# Side-chain changes in a nanobody designed against an acyl carrier protein

The starting design is a 123-residue nanobody that cannot be placed on its target, a *Sporichthya* acyl carrier protein, with any confidence. All structures and binding outcomes here are computational estimates, and none has been measured.

Target sequence: MTTDARISADAEVLDVVRRLITEVVGEEYLLDLEIGRETSFEDDLEMESIEFVKFGSRLTAHYGGGVDFAAFLADKDLDEIIEMRVGTVVDYVIAATS

Starting binder: QVQLQESGGGLVQAGGSLRLSCAASERTDSIKRMGWFRQAPGREREFLAQITLRLGRTYYAESVKDRTTISRDNAKNTVYLEMNNLNADDTGIYFCAAAERQSLTGGIPFDYWGQGTQVTVSS

Folding the sequences together gives this model.
């Protein structure tokens, strides 16, 4: 497997996650924010619980049955969720769809 | 310590509007969001609106969202509440609140509270 193949898969999932975040948060709030793997859902995106649920629902719908974001969150403690970064979700999706 | 000062309360005629202000002390670097609540006599405190301070994202209670606007002026460390089309049920003490955390997991605790400003709606 080439380094380009791994970078491409990571970039493709990150692009999907960015789009879904933008749909939920609103493009007008994100014009000056570059969403990357280190972006925090709480501190950088200022997401509230209902928006995080919407994001998870759209993520599950996009990737289908291999991805179940509610189940992914169910085994995490509060601090893990509060500190969660976009990269953690990208890694989960890659693992769940491989 | 964050200190919150509400202003703009008073007597308002039914069908009129209110505009409240809440100034925060200069120690707002740790504050992530601010909001407004109200309490009528004999009732529990009711959430009205909140705004996040970095991005300015707004959230409203469903019962008032069609006539209520929250906004911020970060240069003045101030948030505002506008509510239109007032009626007698809007009478109560209006409180400003501030929190050091978002509420990504739900359950929206606010850490700091103002003393409140009375709003009275007359017919």
């Amino acid at each position: 497997m080439t380094t380009d193949a791994r970078i491409s898969a990571d970039a493709e999932v990150l692009d999907v996650v960015r789009r879904l975040i933008t749909e939920v948060v609103g493009e007008e709030y994100l014009l000056d924010l570059e969403i990357g793997r280190e972006t925090s859902f709480e501190d950088d995106l200022e997401m509230e619980s209902i928006e995080f649920v919407k994001f998870g629902s759209r993520l599950t719908a996009h990737y289908g049955g291999g991805v179940d974001f509610a189940a992914f969150l169910a085994d995490k403690d509060l601090d893990e969720i509060i500190e969660m970064r976009v990269g953690t979700v990208v890694d989960y999706v890659i693992a769940a769809t491989s | 310590q964050v200190q919150l000062q509400e202003s703009g309360g008073g007597l308002v005629q039914a069908g009129g509007s209110l505009r409240l202000s809440c100034a925060a002390s200069e120690r707002t670097d740790s504050i992530k969001r601010m909001g407004w609540f109200r309490q009528a006599p004999g009732r529990e405190r009711e959430f009205l609106a909140q705004i996040t301070l970095r991005l300015g994202r707004t959230y409203y209670a469903e019962s008032v969202k069609d006539r209520t606007t929250i906004s911020r002026d970060n240069a003045k460390n101030t948030v505002y509440l506008e509510m239109n089309n007032l009626n007698a049920d809007d009478t109560g003490i209006y409180f400003c609140a501030a929190a050091e955390r978002q509420s990504l997991t739900g359950g929206i605790p606010f850490d700091y509270w103002g003393q409140g400003t009375q709003v009275t709606v007359s017919s």

Residues are numbered sequentially along each chain, not by an antibody scheme. Each variant makes one change to the running best, initially the starting design, and is compared with it.

## L55N

Binder Leu55, in CDR2, has no reliable contacts when it becomes the polar asparagine. Predicted binding is weaker than for the running best. The pose remains uncertain, so no contact explains the loss.

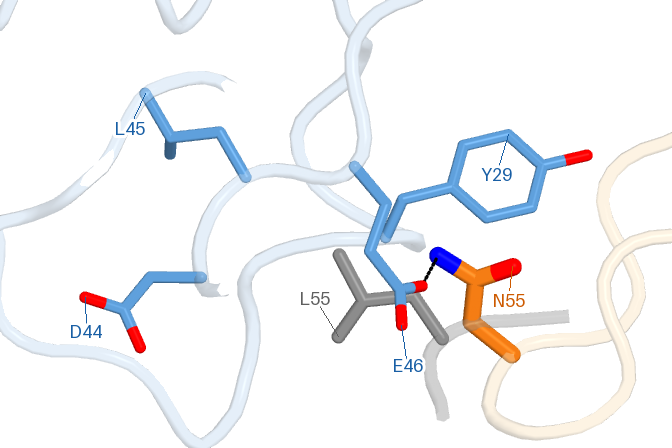
L55N with target Tyr29, Asp44, Leu45 and Glu46, showing the old side chain in gray, the new in orange and the target in blue. Here and below, any dashes link polar atoms that lie close in one sampled model; some don't hold up in repeat predictions, and the text doesn't count them.

## R57D

Aspartate reverses the charge of binder Arg57, a CDR2 residue with no established partner. The model judges this an impaired binder. No dependable pose emerges, although added negative charge plausibly suits this acidic target poorly.

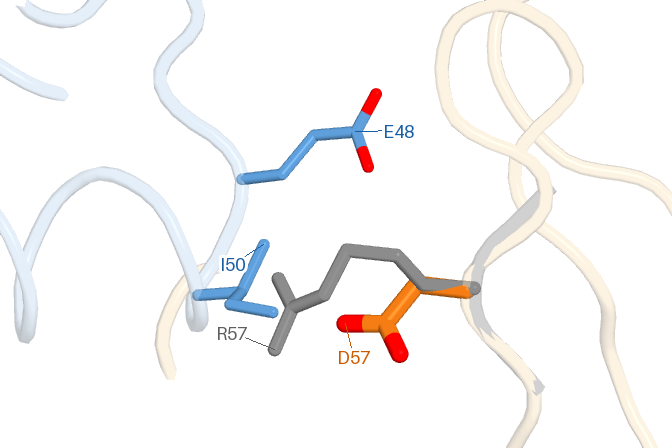
R57D with target Glu48 and Ile50, the old binder laid onto the new pose.

## Q102K

In CDR3, binder Gln102, also without known contacts, becomes lysine. This change is predicted to weaken binding. The placement stays unresolved, and positive charge alone is apparently not enough.

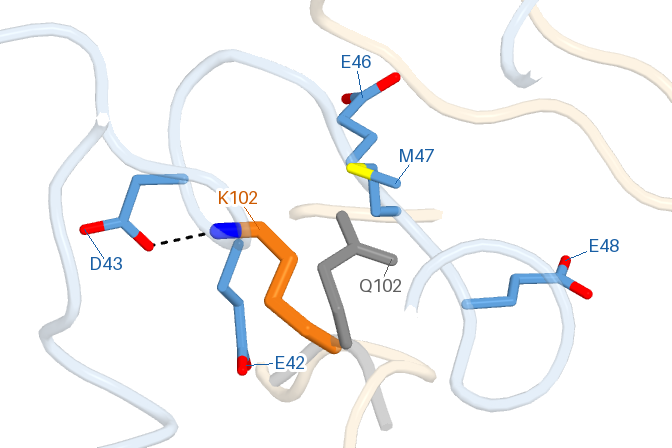
Q102K with target Glu42, Asp43, Glu46, Met47 and Glu48.

## T58N

Asparagine replaces binder Thr58, whose CDR2 contacts are undefined. Affinity is expected to be about unchanged. Asn58 only grazes target Tyr29, and the starting design remains the running best.

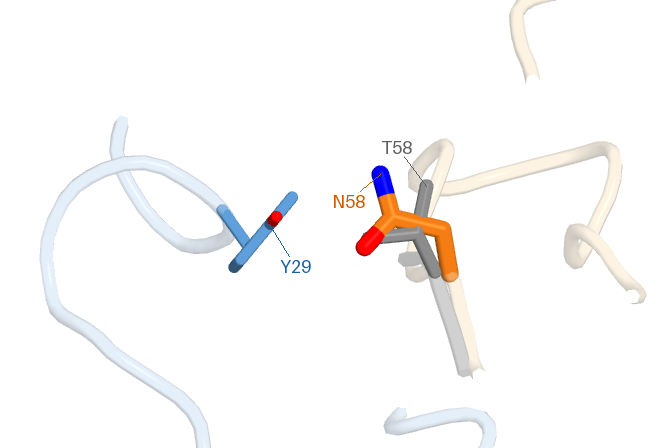
T58N with target Tyr29.

## L55Y

Binder Leu55, still without a defined partner, becomes the aromatic tyrosine. The predicted interface is worse than that of the running best. The ring brings no trustworthy pose, leaving the cause open.

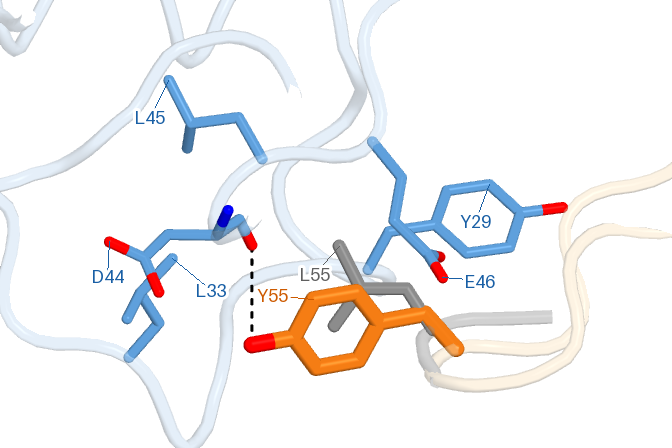
L55Y with target Tyr29, Leu33, Asp44, Leu45 and Glu46.

## L55V

The same unplaced leucine is shortened to valine, another hydrophobic residue. Computed binding strength seems lower. Again the pose is too uncertain to supply a reason.

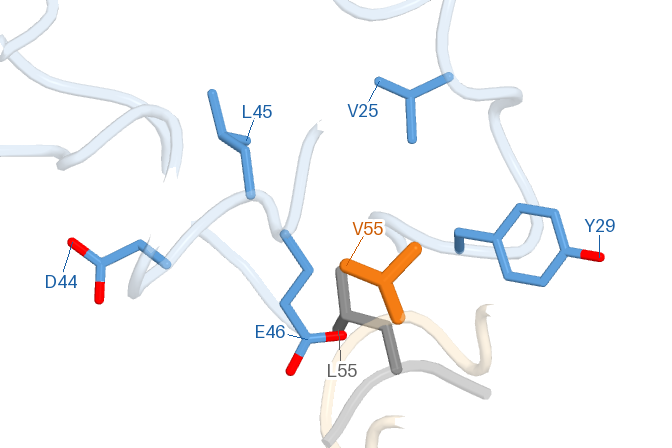
L55V with target Val25, Tyr29, Asp44, Leu45 and Glu46.

## R57K

Binder Arg57, lacking reliable contacts, becomes lysine and keeps its charge. The model finds a greatly improved binder, which becomes the running best.

The nanobody now has a defined pose. Lys57 packs against target Val25 and Tyr29, donates hydrogen bonds to the backbone of Leu45 and Glu46, and forms a salt bridge with Glu51. Its compact ammonium group probably fits among these oxygens better than arginine's broad guanidinium, while aspartate would be repelled.

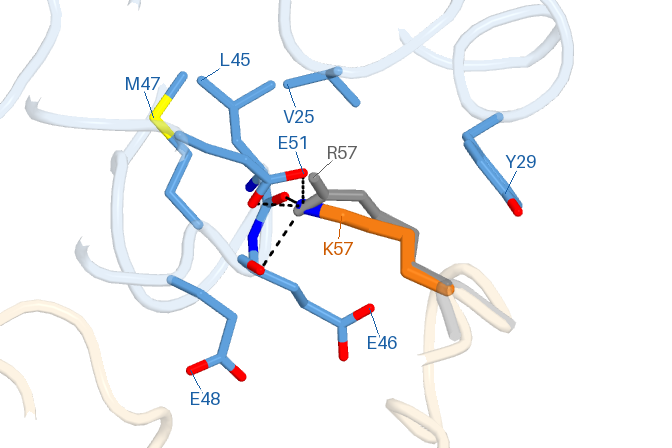
R57K with target Val25, Tyr29, Leu45, Glu46, Met47, Glu48 and Glu51.

## L55M

In this pose, binder Leu55 rests against target Leu45 and Glu46, and its backbone hydrogen-bonds to Glu46. Changing it to methionine is predicted to weaken binding.

Met55 keeps these contacts and reaches Tyr29. Binder Arg54, however, loses its salt bridge with Asp44 and its packing on Glu46, gaining a hydrogen bond to the Asp44 backbone instead. That exchange may be the cost.

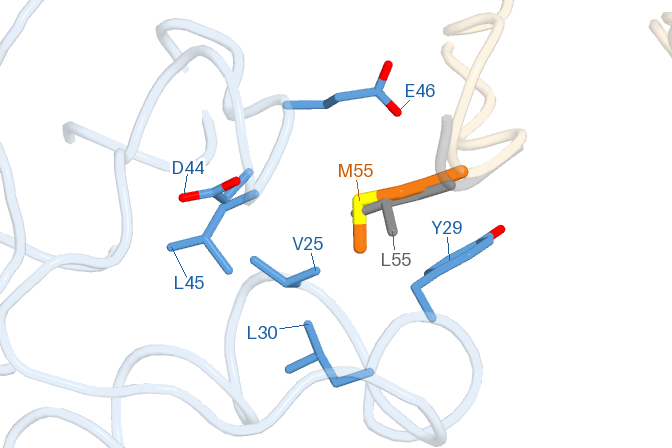
L55M with target Val25, Tyr29, Leu30, Asp44, Leu45 and Glu46.

## S103T

Binder Ser103 in CDR3 hydrogen-bonds through its backbone to target Glu48 and to the Ser49 backbone. With threonine here, expected affinity is essentially unchanged, and serine stays. The Ser49 bond survives, while both position 103 and binder Gln50 lose their bonds to Glu48, suggesting that these contribute little.

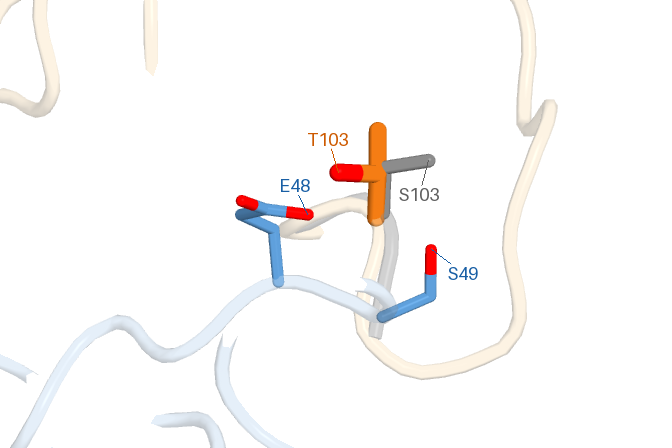
S103T with target Glu48 and Ser49.

## L55K

Lysine replaces binder Leu55, putting a charge where leucine lies against target Leu45 and Glu46. The predicted interface is far worse, and the defined pose is lost. A charge may be poorly accommodated so near Lys54's position and Lys57, but no dependable contacts remain to test this idea.

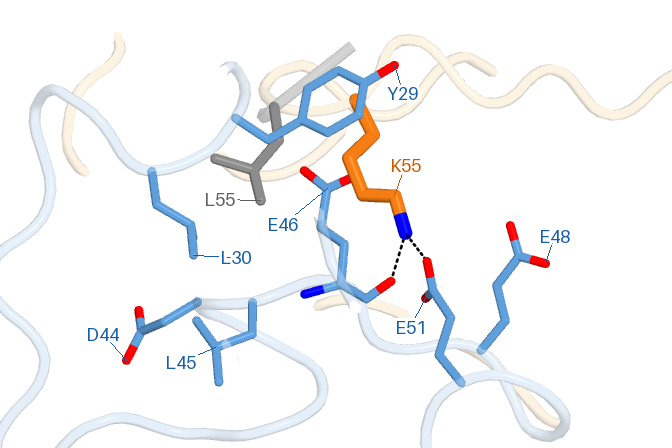
L55K with target Tyr29, Leu30, Asp44, Leu45, Glu46, Glu48 and Glu51.

## L55R

Arginine now replaces binder Leu55 and its packing against target Leu45 and Glu46. Modelled binding is weaker than for the running best.

Arg55 forms a salt bridge with Asp32, hydrogen-bonds to the backbone of Tyr29 and Asp44, and packs against Leu33 and Glu46. It keeps the backbone bond to Glu46 but leaves Leu45. The new polar contacts apparently cannot make up for leucine's fit.

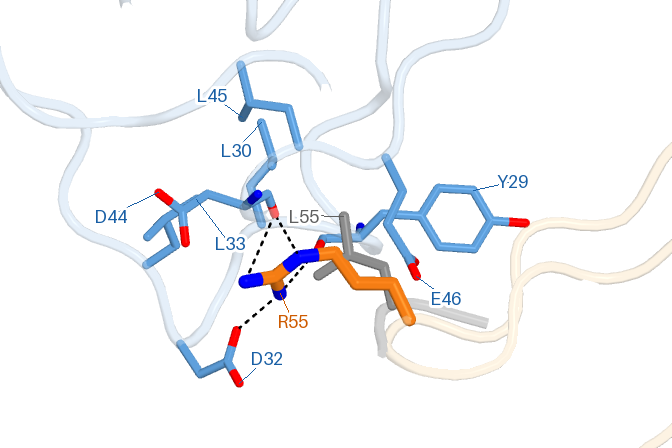
L55R with target Tyr29, Leu30, Asp32, Leu33, Asp44, Leu45 and Glu46.

## R54K

Binder Arg54 in CDR2 forms a salt bridge with target Asp44, hydrogen-bonds to the Asp43 backbone, and holds Glu46 through packing and a backbone hydrogen bond. Changing it to lysine yields an improved binder in the model, and this becomes the running best.

Lys54 retains everything except the Asp43 bond. The contacts do not explain the gain, though the slimmer side chain may sit more easily here.

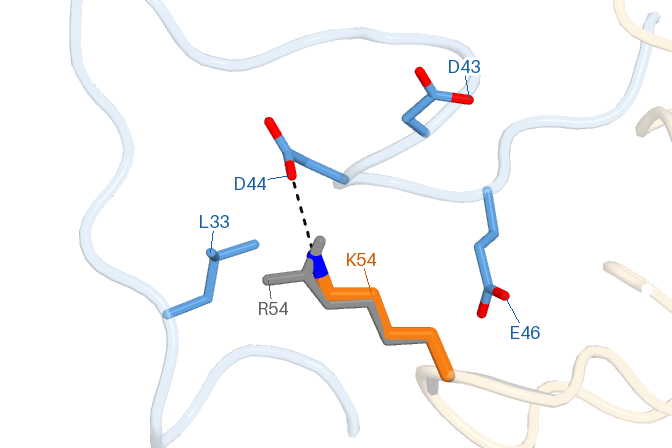
R54K with target Leu33, Asp43, Asp44 and Glu46.

## R101S

Binder Arg101 in CDR3 packs against target Ile82. Shortening it to serine is predicted to weaken binding. Ser101 merely brushes Glu42, and binder Leu53 loses its backbone hydrogen bond to Glu46. Serine probably lacks the reach to cover Ile82, and it removes a positive charge near acidic residues.

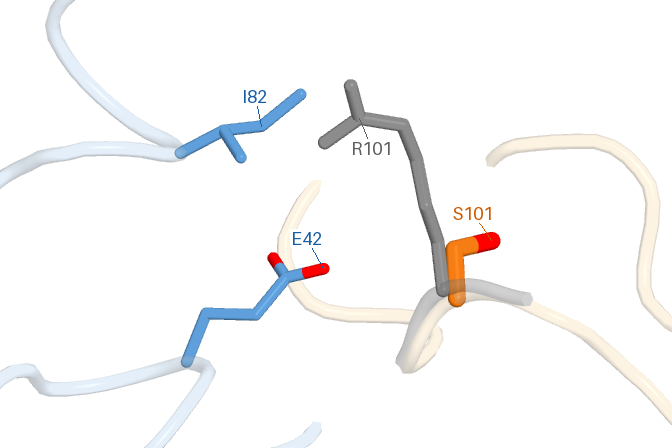
R101S with target Glu42 and Ile82.

## T58S

Binder Thr58, which only skims target Tyr29, loses a methyl group to become serine. Expected affinity stays about level, and threonine is retained. Ser58 makes the same marginal contact, which, together with T58N, suggests a peripheral position.

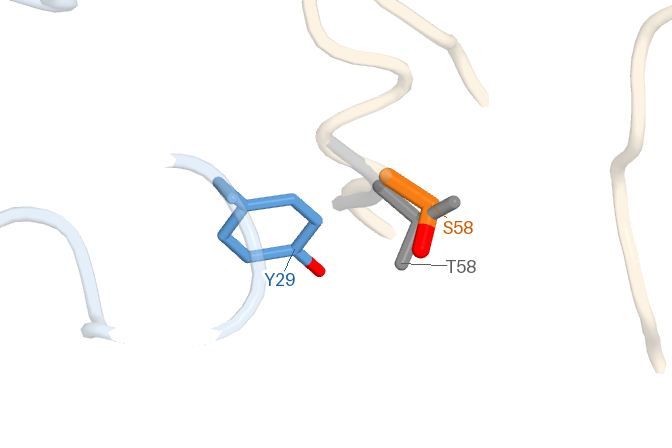
T58S with target Tyr29.

## Q102N

Binder Gln102 packs against target Glu42 and Glu46, and its backbone hydrogen-bonds to Glu42. With the shorter asparagine, the predicted interface is worse. Asn102 adds a hydrogen bond to the Glu42 backbone but stops packing against that residue. Glutamine's length may let it lie across both glutamates.

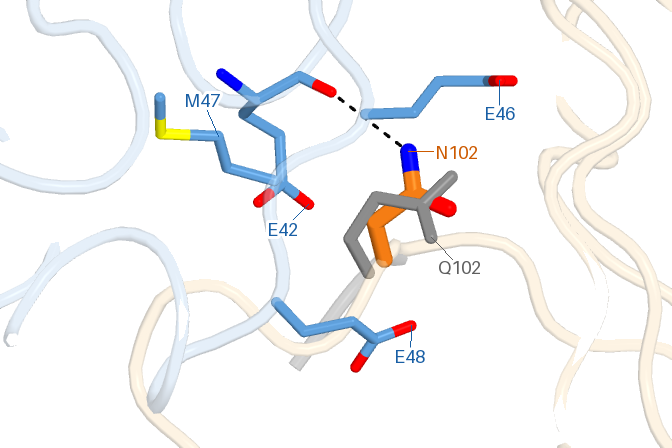
Q102N with target Glu42, Glu46, Met47 and Glu48.

## S103G

In the running best, binder Ser103 makes just a backbone-to-backbone hydrogen bond with target Ser49. With glycine here, computed binding is stronger, and the change is carried forward.

The Ser49 bond persists, and neighboring binder Leu104 gains a backbone hydrogen bond to Glu42. Glycine's small size and flexibility probably let CDR3 settle in a way that serine and threonine do not.

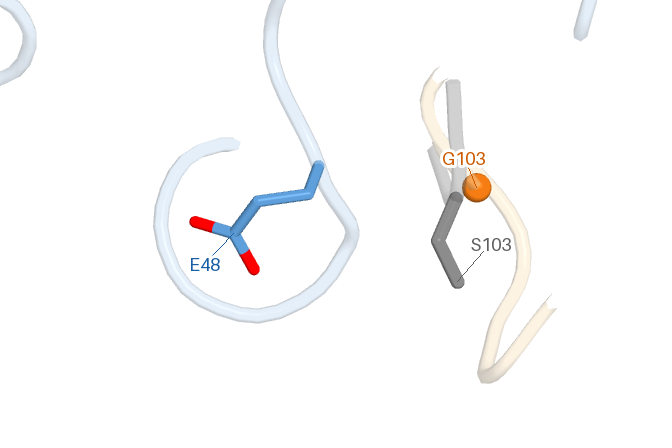
S103G with target Glu48.

## G103R

Binder Gly103, bonded to the target Ser49 backbone, becomes arginine. The model rates this a severely impaired binder. The Ser49 bond remains, but arginine gains no salt bridge and binder Leu104 loses its bond to Glu42. A bulky side chain likely undoes the loop arrangement that glycine permits.

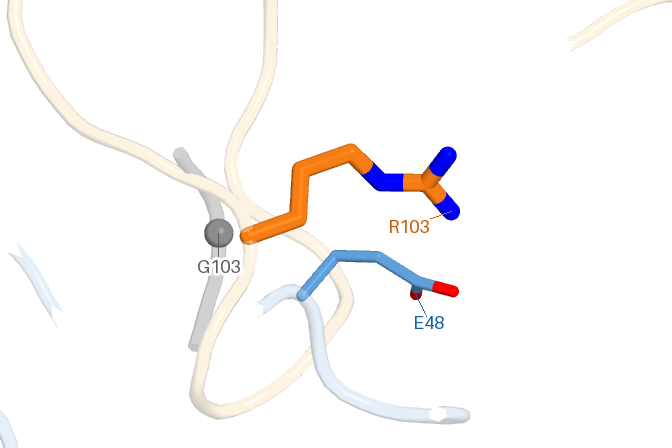
G103R with target Glu48.

## L53V

Binder Leu53 in CDR2 contacts target Glu46 only through a backbone hydrogen bond. Changing it to valine makes no appreciable difference to predicted binding, so leucine stays. Val53 keeps the bond, and binder Lys54 gains one to the Asp43 backbone. The main chain seems to do the work here.

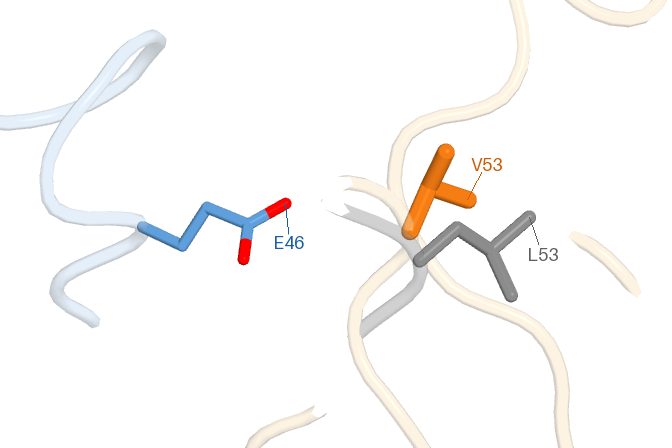
L53V with target Glu46.

## What the predictions favor against this target

The best design carries R57K, R54K and S103G. It is predicted to bind far better than the starting design, with moderate confidence in the modelled interface.

Final binder: QVQLQESGGGLVQAGGSLRLSCAASERTDSIKRMGWFRQAPGREREFLAQITLKLGKTYYAESVKDRTTISRDNAKNTVYLEMNNLNADDTGIYFCAAAERQGLTGGIPFDYWGQGTQVTVSS

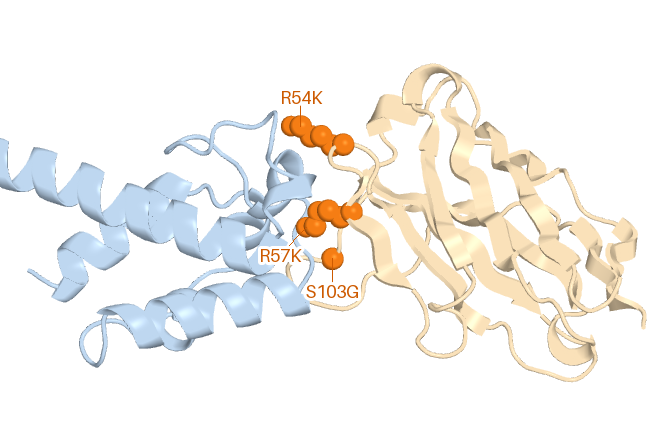
The final complex, with the target in pale blue, the binder in pale orange and side chains that differ from the start as orange spheres.

The predictions favor a CDR2 that surrounds Glu46, in a loop of the target, with hydrogen bonds from binder Thr52 and the backbone of residues 53 to 55. Lysine is preferred to arginine at both 54 and 57, pairing with target Asp44 and Glu51 respectively, and binder Tyr59 also hydrogen-bonds to Glu51. Between the lysines, leucine at 55 covers target Leu45 and outperforms every replacement tried.

In CDR3, the model favors a long side chain at 101, where arginine covers target Ile82 and, in the final design, pairs with Glu42. Glutamine suits 102 and glycine suits 103. Binder Leu104 supplies hydrophobic packing against target Phe41, Met47, Phe52 and Ile81, and Thr105 lies against Leu78 and Ile81, although neither position was varied.

Positions 53 and 58 appear tolerant of conservative changes. The predictions argue against an acid at 57, shortening 101 or 102, and a bulky residue at 103. They also discourage indiscriminate positive charge: despite the target's acidity, adding it at 55, 102 or 103 lowers predicted affinity.